# Shaping an antibody against a Plasmodium phosphatase

An arginine on one helix of the target, a protein-tyrosine-phosphatase from Plasmodium falciparum, meets an aspartate, a glutamate and a phenylalanine of the starting antibody Fv. All structures and binding outcomes here are computed, with none measured.

Target: MNNHGISRSSTISIAYLIGKQNFGLNEAFNFIMGKKNICPNIGFMEQLCEYEKRLKNQITFSSVKYISWFTSERCDKNVSTDFSL

Starting antibody: VH: DVQLQESGPSLVKPSQTLSLTCSVTGDFLFIFRWSWIRKFPGNRLEYMGYVDSFGESDYNPSLKSRISITRDTSKNQYYLDLNSVTTEDTATYYCANENLHYWGQGTLVTVSA VL: DIVLTQSPATLSVTPGNSVSLSCRASQSVLLRLHWYQQKSHESPRLLIKYAKLRESGIPSRFSGSGSGTDFTLSINSVETEDFGMYFCQQSESQPYTFGGGTKLEIK

Computed backbone of the complex, before any changes:
Amino acid sequence: MNNHGISRSSTISIAYLIGKQNFGLNEAFNFIMGKKNICPNIGFMEQLCEYEKRLKNQITFSSVKYISWFTSERCDKNVSTDFSL
Amino acid sequence: DVQLQESGPSLVKPSQTLSLTCSVTGDFLFIFRWSWIRKFPGNRLEYMGYVDSFGESDYNPSLKSRISITRDTSKNQYYLDLNSVTTEDTATYYCANENLHYWGQGTLVTVSA
Amino acid sequence: DIVLTQSPATLSVTPGNSVSLSCRASQSVLLRLHWYQQKSHESPRLLIKYAKLRESGIPSRFSGSGSGTDFTLSINSVETEDFGMYFCQQSESQPYTFGGGTKLEIK
């Protein structure tokens, strides 16, 4: 499976939800994870945190929790994983 | 893949402005920041600052009064201007993306009378 | 600014042996610590990101560990192409900072 293509597609979907559907980042992430077992690249998730901050003046997703989780486990879990701030 | 290439003069006289261009090509998505880094003789690396996709810039406080990092989105080019250079600004200058994964080849700039 | 102190400054090793390089931060950088290799006349090359994630295309003999203030880059069975400079870099706080480097050289 092309991991680069999967991360890119996930990032676009999450960005669309934030920008066009009035989602917070944590909400958008959990929505996509509930439909598809995906593991966006840490760098993309950090970029999405910056996007949410600039667009909505809020930070709802903990990149620290995500980095810690990503570095210790593969992401194959459902939307119950909690990366909220 | 993203490719970065620095261009500009290799020799600048003291008190002048050092001006460099970073040209960016390739397949990129949501790259929000473009950075300039320099390496001094003796292998010391210094992060100089960035410009982001919104046109906002942030600079290393050590350079704040002398530095400008800007962009031209129509050309995918990013610029470094460093004013009032001295011989202590002699270094190899690199552009890089926000997570410092993609680096340009670097360009040596010598500041000399 | 967060100061990154790398040790040793120079590390001499016979190919085939294993080494560890140290990076210590003046305050916690959590997991936002990254390792680069730079050979003569080349740009820095990202090896390890976020303390322990190997970048794509990096040989498995490179590994990273640590969190907070103390970090280690390990090279298992050093090969001749591994000689060069190694830098750590933190991305927890602006401005980003680099360590002073460790030179890995043939014994």
């Amino acid at each position: 499976m092309n991991n680069h293509g999967i991360s890119r597609s996930s990032t676009i979907s999450i960005a669309y939800l934030i920008g066009k559907q009035n989602f917070g980042l944590n909400e958008a992430f959990n929505f996509i994870m509930g439909k598809k077992n995906i593991c966006p690249n840490i760098g993309f998730m950090e970029q999405l945190c910056e996007y949410e901050k600039r667009l909505k003046n809020q930070i709802t997703f903990s990149s620290v929790k995500y980095i810690s989780w990503f570095t210790s486990e593969r992401c194959d879990k459902n939307v119950s994983t909690d990366f909220s701030l | 893949d993203v490719q970065l290439q620095e261009s500009g003069p290799s020799l600048v006289k003291p008190s002048q402005t050092l001006s460099l261009t970073c040209s960016v090509t390739g397949d990129f998505l949501f790259i929000f920041r473009w950075s300039w880094i320099r390496k001094f003789p003796g292998n010391r690396l210094e992060y100089m600052g960035y410009v982001d996709s919104f046109g906002e810039s942030d600079y290393n406080p050590s350079l704040k009064s002398r530095i400008s990092i800007t962009r031209d989105t129509s050309k995918n080019q990013y610029y470094l201007d460093l004013n009032s250079v001295t011989t202590e600004d002699t270094a190899t200058y690199y552009c890089a993306n926000e997570n410092l994964h993609y680096w340009g080849q670097g360009t040596l700039v010598t500041v000399s009378a | 600014d967060i100061v990154l102190t790398q040790s040793p400054a120079t590390l001499s090793v016979t190919p085939g042996n294993s080494v560890s390089l140290s990076c210590r931060a003046s305050q916690s950088v959590l997991l936002r610590l990254h390792w680069y290799q730079q050979k003569s006349h080349e740009s820095p090359r990202l090896l390890i990101k976020y303390a322990k994630l190997r970048e794509s295309g990096i040989p498995s003999r490179f590994s990273g560990s640590g969190s907070g203030t103390d970090f280690t880059l390990s090279i298992n069975s050093v090969e001749t192409e591994d000689f060069g400079m190694y830098f750590c870099q933190q991305s927890e706080s602006q401005p980003y900072t680099f360590g002073g480097g460790t030179k890995l050289e043939i014994k």

Numbering is sequential along each chain. Each step modifies the parent sequence, the best design so far.

## Step 1

Problem: What follows from heavy-chain F54I with light-chain L31P/Y50F?

Solution: Predicted affinity falls sharply, and no reliable pose emerges. In the parent, heavy-chain F54 lies against target Y51 and R54, light-chain L31 meets target I67, and light-chain Y50 hydrogen-bonds to target E46. Losing a ring, losing a hydroxyl or constraining a loop with proline could each contribute.

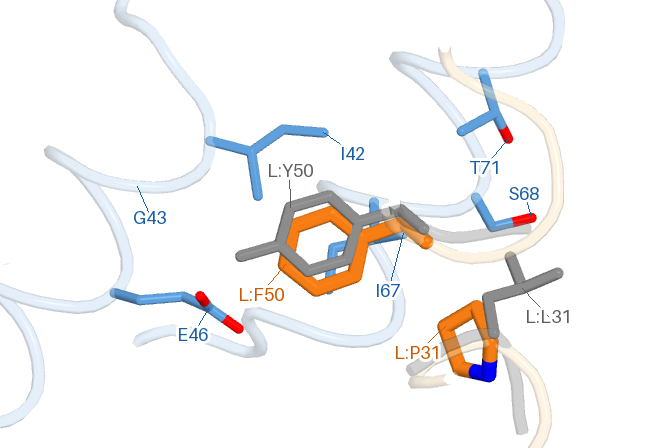
Light-chain Y50F/L31P overlaid on the parent's pose, with old side chains gray, new ones orange and target residues, including E46 and I67, blue. Each close-up shows one of several predicted models, with close polar atoms joined by dashes; only those that persist from model to model count as bonds in the text.

## Step 2

Problem: How does heavy-chain L29G/D58F fare?

Solution: It ranks better and becomes the parent. In CDR-H1, L29 rests against target R8 and I12, whereas glycine only grazes R8. Position 58 has no lasting target contact either way. These contacts do not explain the gain.

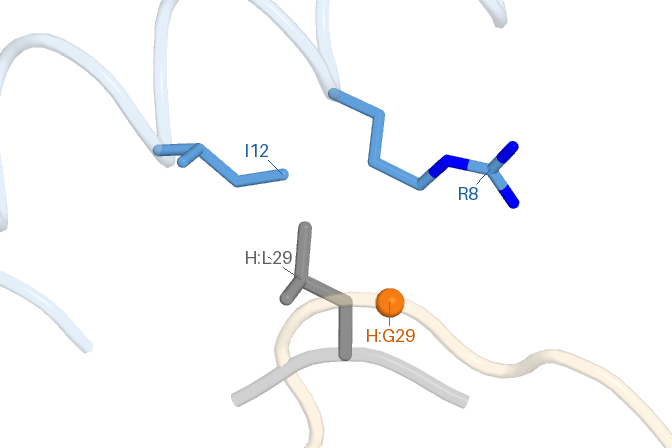
Heavy-chain L29G beside target R8 and I12.

## Step 3

Problem: What does heavy-chain R33V/F54L do?

Solution: The modelled interface deteriorates severely, leaving no dependable pose. Valine cannot reproduce R33's salt bridge to target E50, and leucine lacks the flat face that F54 offers target Y51 and R54. Either could matter.

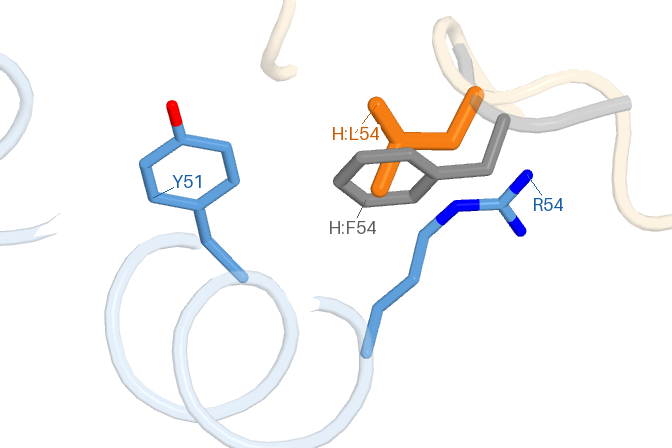
Heavy-chain F54L beside target Y51 and R54.

## Step 4

Problem: What happens with heavy-chain F30E and light-chain K52L?

Solution: The pair is predicted to be very damaging, and placement becomes uncertain. Heavy-chain F30 covers target A15, while light-chain K52 touches target T71. A carboxylate plausibly suits the nonpolar alanine poorly, though neither substitution is isolated.

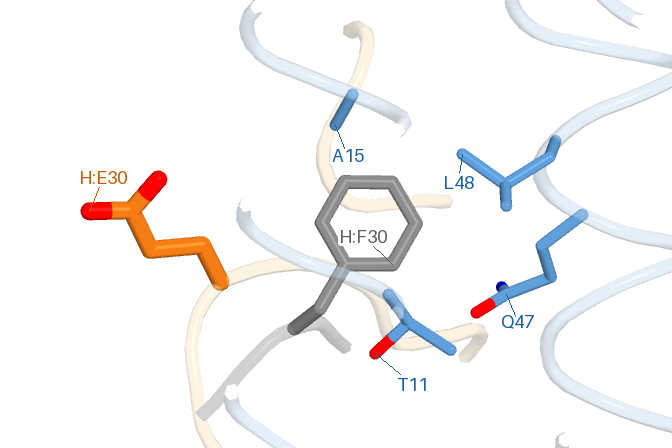
Heavy-chain F30E among target T11, A15, Q47 and L48.

## Step 5

Problem: How does heavy-chain F32E with light-chain R32K compare?

Solution: It ranks far worse, without a trustworthy pose. Heavy-chain F32 brushes target Q47. Light-chain R32 forms a salt bridge with target E46 and a hydrogen bond with S63. Lysine keeps that charge, so suspicion falls on its different geometry or on the added glutamate.

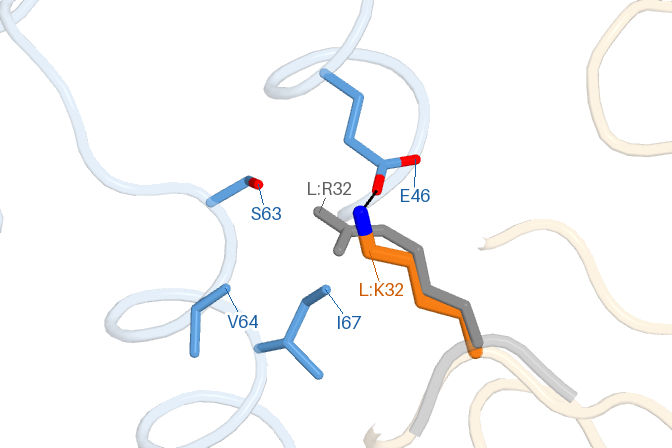
Light-chain R32K near target E46, S63 and I67.

## Step 6

Problem: What results from heavy-chain Y102F with light-chain L30E/R32L?

Solution: Predicted affinity drops steeply, and the pose is unresolved. Heavy-chain Y102 has no persistent target contact, and light-chain L30 only skims target V64. Light-chain R32L removes the charge partner of target E46, but this combination cannot establish that as the cause.

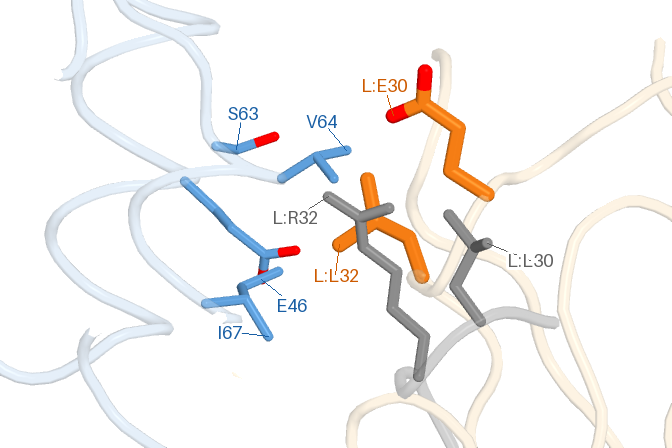
Light-chain R32L/L30E near target E46, S63, V64 and I67.

## Step 7

Problem: What is the effect of heavy-chain F54D with light-chain K49R?

Solution: The variant ranks much worse and cannot be placed reliably. Light-chain K49, in the framework, hardly reaches target N41. Aspartate could complement target R54 but cannot cover Y51 as heavy-chain F54 does. Every F54 replacement accompanies a large loss, suggesting that the ring matters, although none is tested alone.

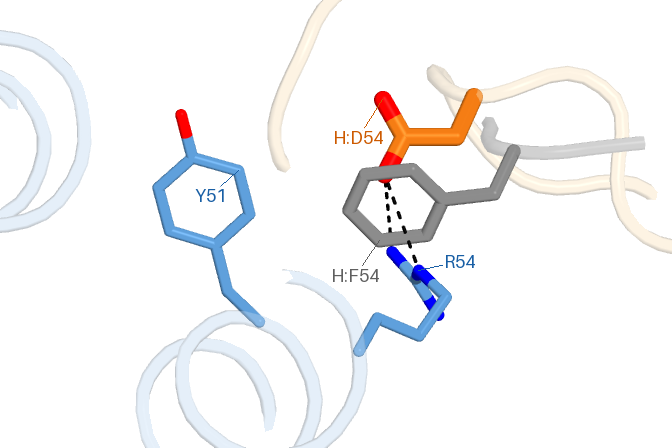
Heavy-chain F54D beside target Y51 and R54.

## Step 8

Problem: How does heavy-chain E98L with light-chain L30E/R32L perform?

Solution: The modelled interface improves, and this becomes the parent. Heavy-chain position 98 loses its faint contact with target Q47. Light-chain E30 still skims target V64, and L32 only grazes E46 and I67. Meanwhile, heavy-chain F32 gains a backbone hydrogen bond to target Q47 and contacts with Y51 and R54.

The salt bridge to E46 is therefore dispensable here. Step 6 shares the light-chain pair, so the difference lies in adding heavy-chain E98L, keeping Y102, or both.

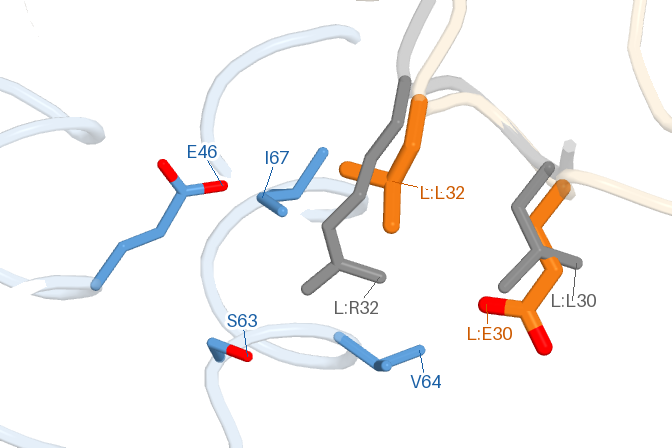
Light-chain R32L/L30E with target E46, S63, V64 and I67.

## Step 9

Problem: What comes of heavy-chain F28Q with light-chain L32T?

Solution: It ranks far worse. Heavy-chain position 28 trades a slight contact with target F44 for one with R8, while light-chain T32 still grazes target E46 and I67. The pose moves, and despite new contacts elsewhere, heavy-chain F30 leaves target T11, A15 and Q47. The more polar side chains may support the loops less well.

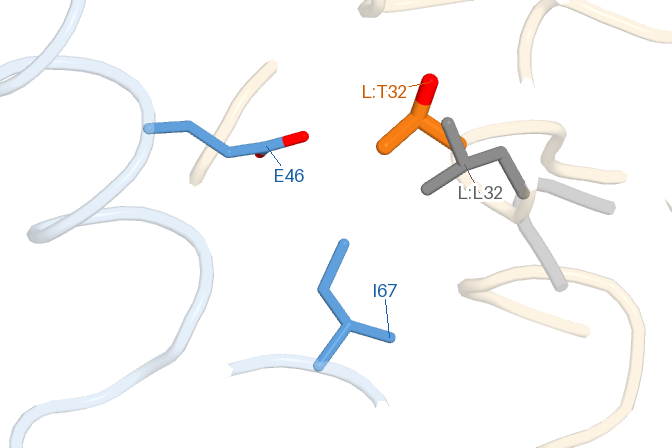
Light-chain L32T near target E46 and I67.

## Step 10

Problem: How does heavy-chain G29I with light-chain L53F rank?

Solution: It is far inferior by the score, with no credible pose. Heavy-chain G29 just reaches target R8, and light-chain L53 sits against target F70 and T71. Branching may strain the heavy-chain loop, or phenylalanine may crowd the light-chain contact.

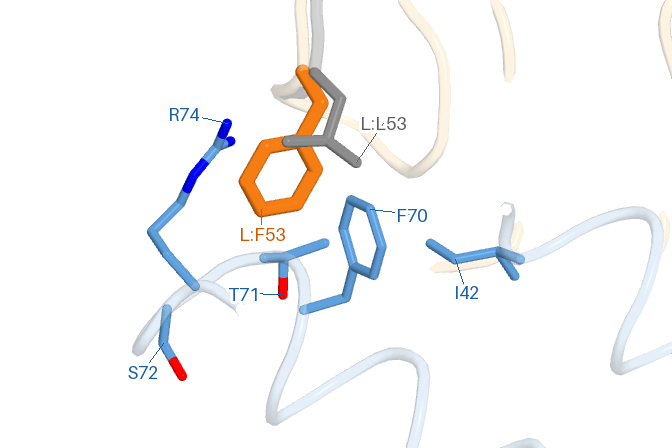
Light-chain L53F overlaid on the parent's pose, near target F70 and T71.

## Step 11

Problem: What does heavy-chain G29K/F30I/N97T change?

Solution: Predicted affinity falls greatly, and no pose is convincing. The parent's F30 nestles among target T11, A15, F44, Q47, L48 and Y51, while N97 hydrogen-bonds to Q47. Isoleucine and threonine may not reach as far, and lysine could repel target R8.

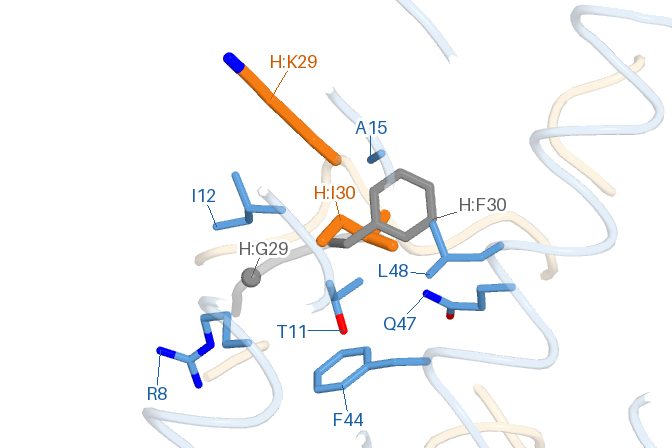
Heavy-chain F30I/G29K near target R8, A15, F44 and Q47.

## Step 12

Problem: What follows from heavy-chain R33L/L100V?

Solution: The pair is predicted to be advantageous and is carried forward. L33 gives up the salt bridge to target E50 but lies against E50 and Q47, hydrogen-bonding to Q47 through its backbone. V100, in CDR-H3, keeps target G43 and loses F44.

As the pose shifts, heavy-chain F30 moves to target N41, F32 takes over A15, and heavy-chain Y50 hydrogen-bonds to E50. This repacking may outweigh the lost salt bridge, whose removal alone now looks a weak explanation for step 3.

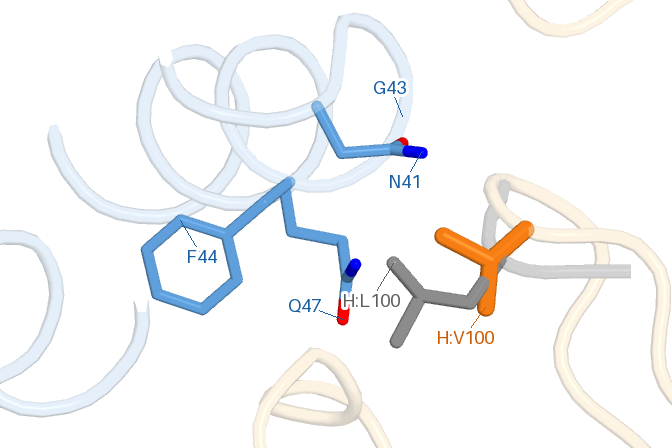
Heavy-chain L100V near target G43 and F44.

## Step 13

Problem: How does heavy-chain E56Q with light-chain Y50R fare?

Solution: The modelled interface deteriorates greatly. Heavy-chain position 56 stays marginal near target R54. Light-chain R50 gains a salt bridge to target E46 but loses tyrosine's hydrogen bond to the G43 backbone, and light-chain S91 stops bonding to E46. Together with step 1, this suggests that both ring and hydroxyl matter.

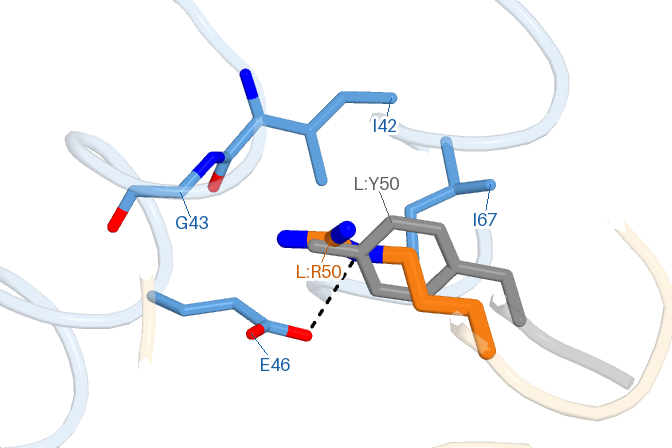
Light-chain Y50R among target I42, G43, E46 and I67.

## Step 14

Problem: What does heavy-chain G29Y/D52A do?

Solution: It is predicted to be tolerated, ranking about level, so the parent stays. Y29 leans on target R8, showing that bulk can fit here. A52 exchanges the salt bridge to target R54 for contact with Y51. Heavy-chain Y50 also loses R54, but new packing by F32 and F54 may compensate.

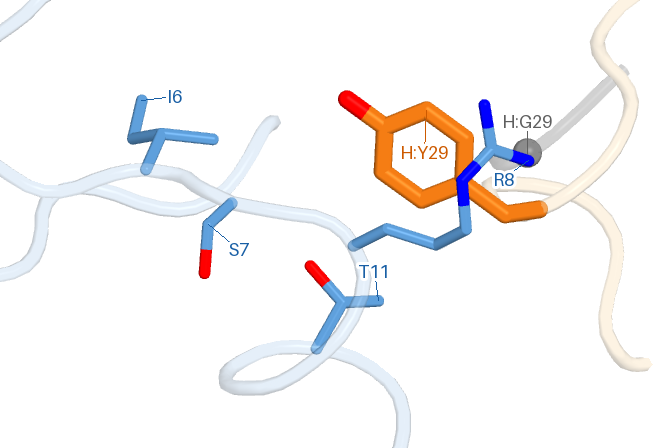
Heavy-chain G29Y near target R8 and T11.

## Step 15

Problem: What results from heavy-chain F32Y/L33Q?

Solution: It ranks worse. Y32 leaves target A15 and reaches E50 and R54, while Q33 adds a hydrogen bond to Q47 but loses E50. The pose shifts, and heavy-chain Y50 also loses E50. The added polarity apparently does not repay the disrupted packing.

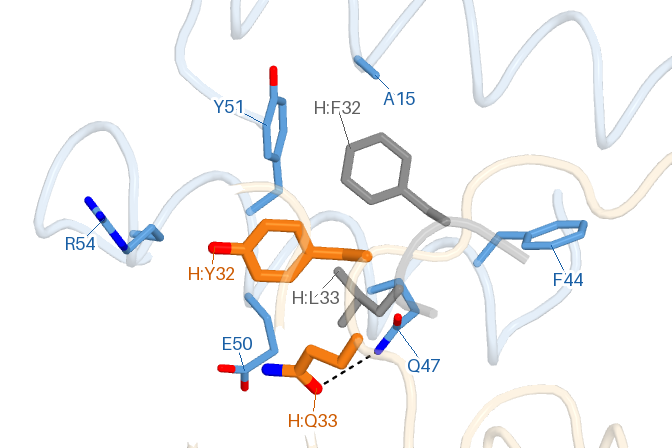
Heavy-chain F32Y/L33Q near target A15, Q47, E50 and R54.

## What this target wants

The best design, from step 12, carries heavy-chain L29G/R33L/D58F/E98L/L100V and light-chain L30E/R32L. It ranks far better than the start, with a confidently predicted interface.

Final antibody: VH: DVQLQESGPSLVKPSQTLSLTCSVTGDFGFIFLWSWIRKFPGNRLEYMGYVDSFGESFYNPSLKSRISITRDTSKNQYYLDLNSVTTEDTATYYCANLNVHYWGQGTLVTVSA VL: DIVLTQSPATLSVTPGNSVSLSCRASQSVELLLHWYQQKSHESPRLLIKYAKLRESGIPSRFSGSGSGTDFTLSINSVETEDFGMYFCQQSESQPYTFGGGTKLEIK

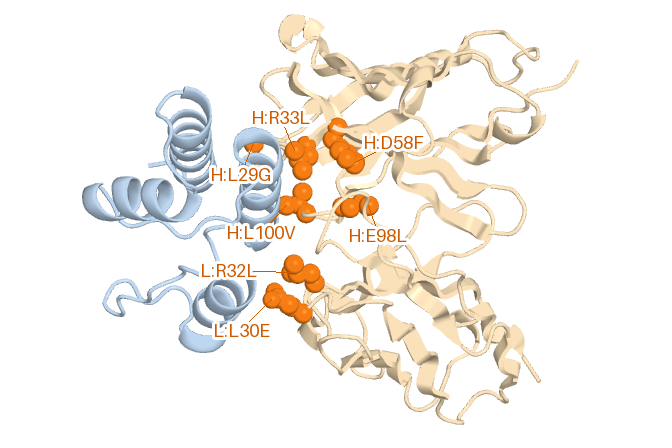
The final complex, with the target pale blue, the antibody pale orange and substituted side chains as orange spheres.

The predictions favor phenylalanine at heavy-chain 30, 32 and 54, with the latter two covering target A15 and Y51, and leucine at 33 against target Q47 and E50. Heavy-chain N97 and the CDR-H1 backbone hydrogen-bond to Q47. They also favor a tyrosine at position 50 of each chain: the heavy-chain one bonds to target E50 and R54, the light-chain one to G43 and E46. Light-chain leucines 31, 32 and 53 cover target I67, S63 and T71.

Because substitutions come in groups, these preferences are inferences. The predictions discourage replacing the central aromatic rings, making the nonpolar contacts polar, or pursuing salt bridges at the expense of packing.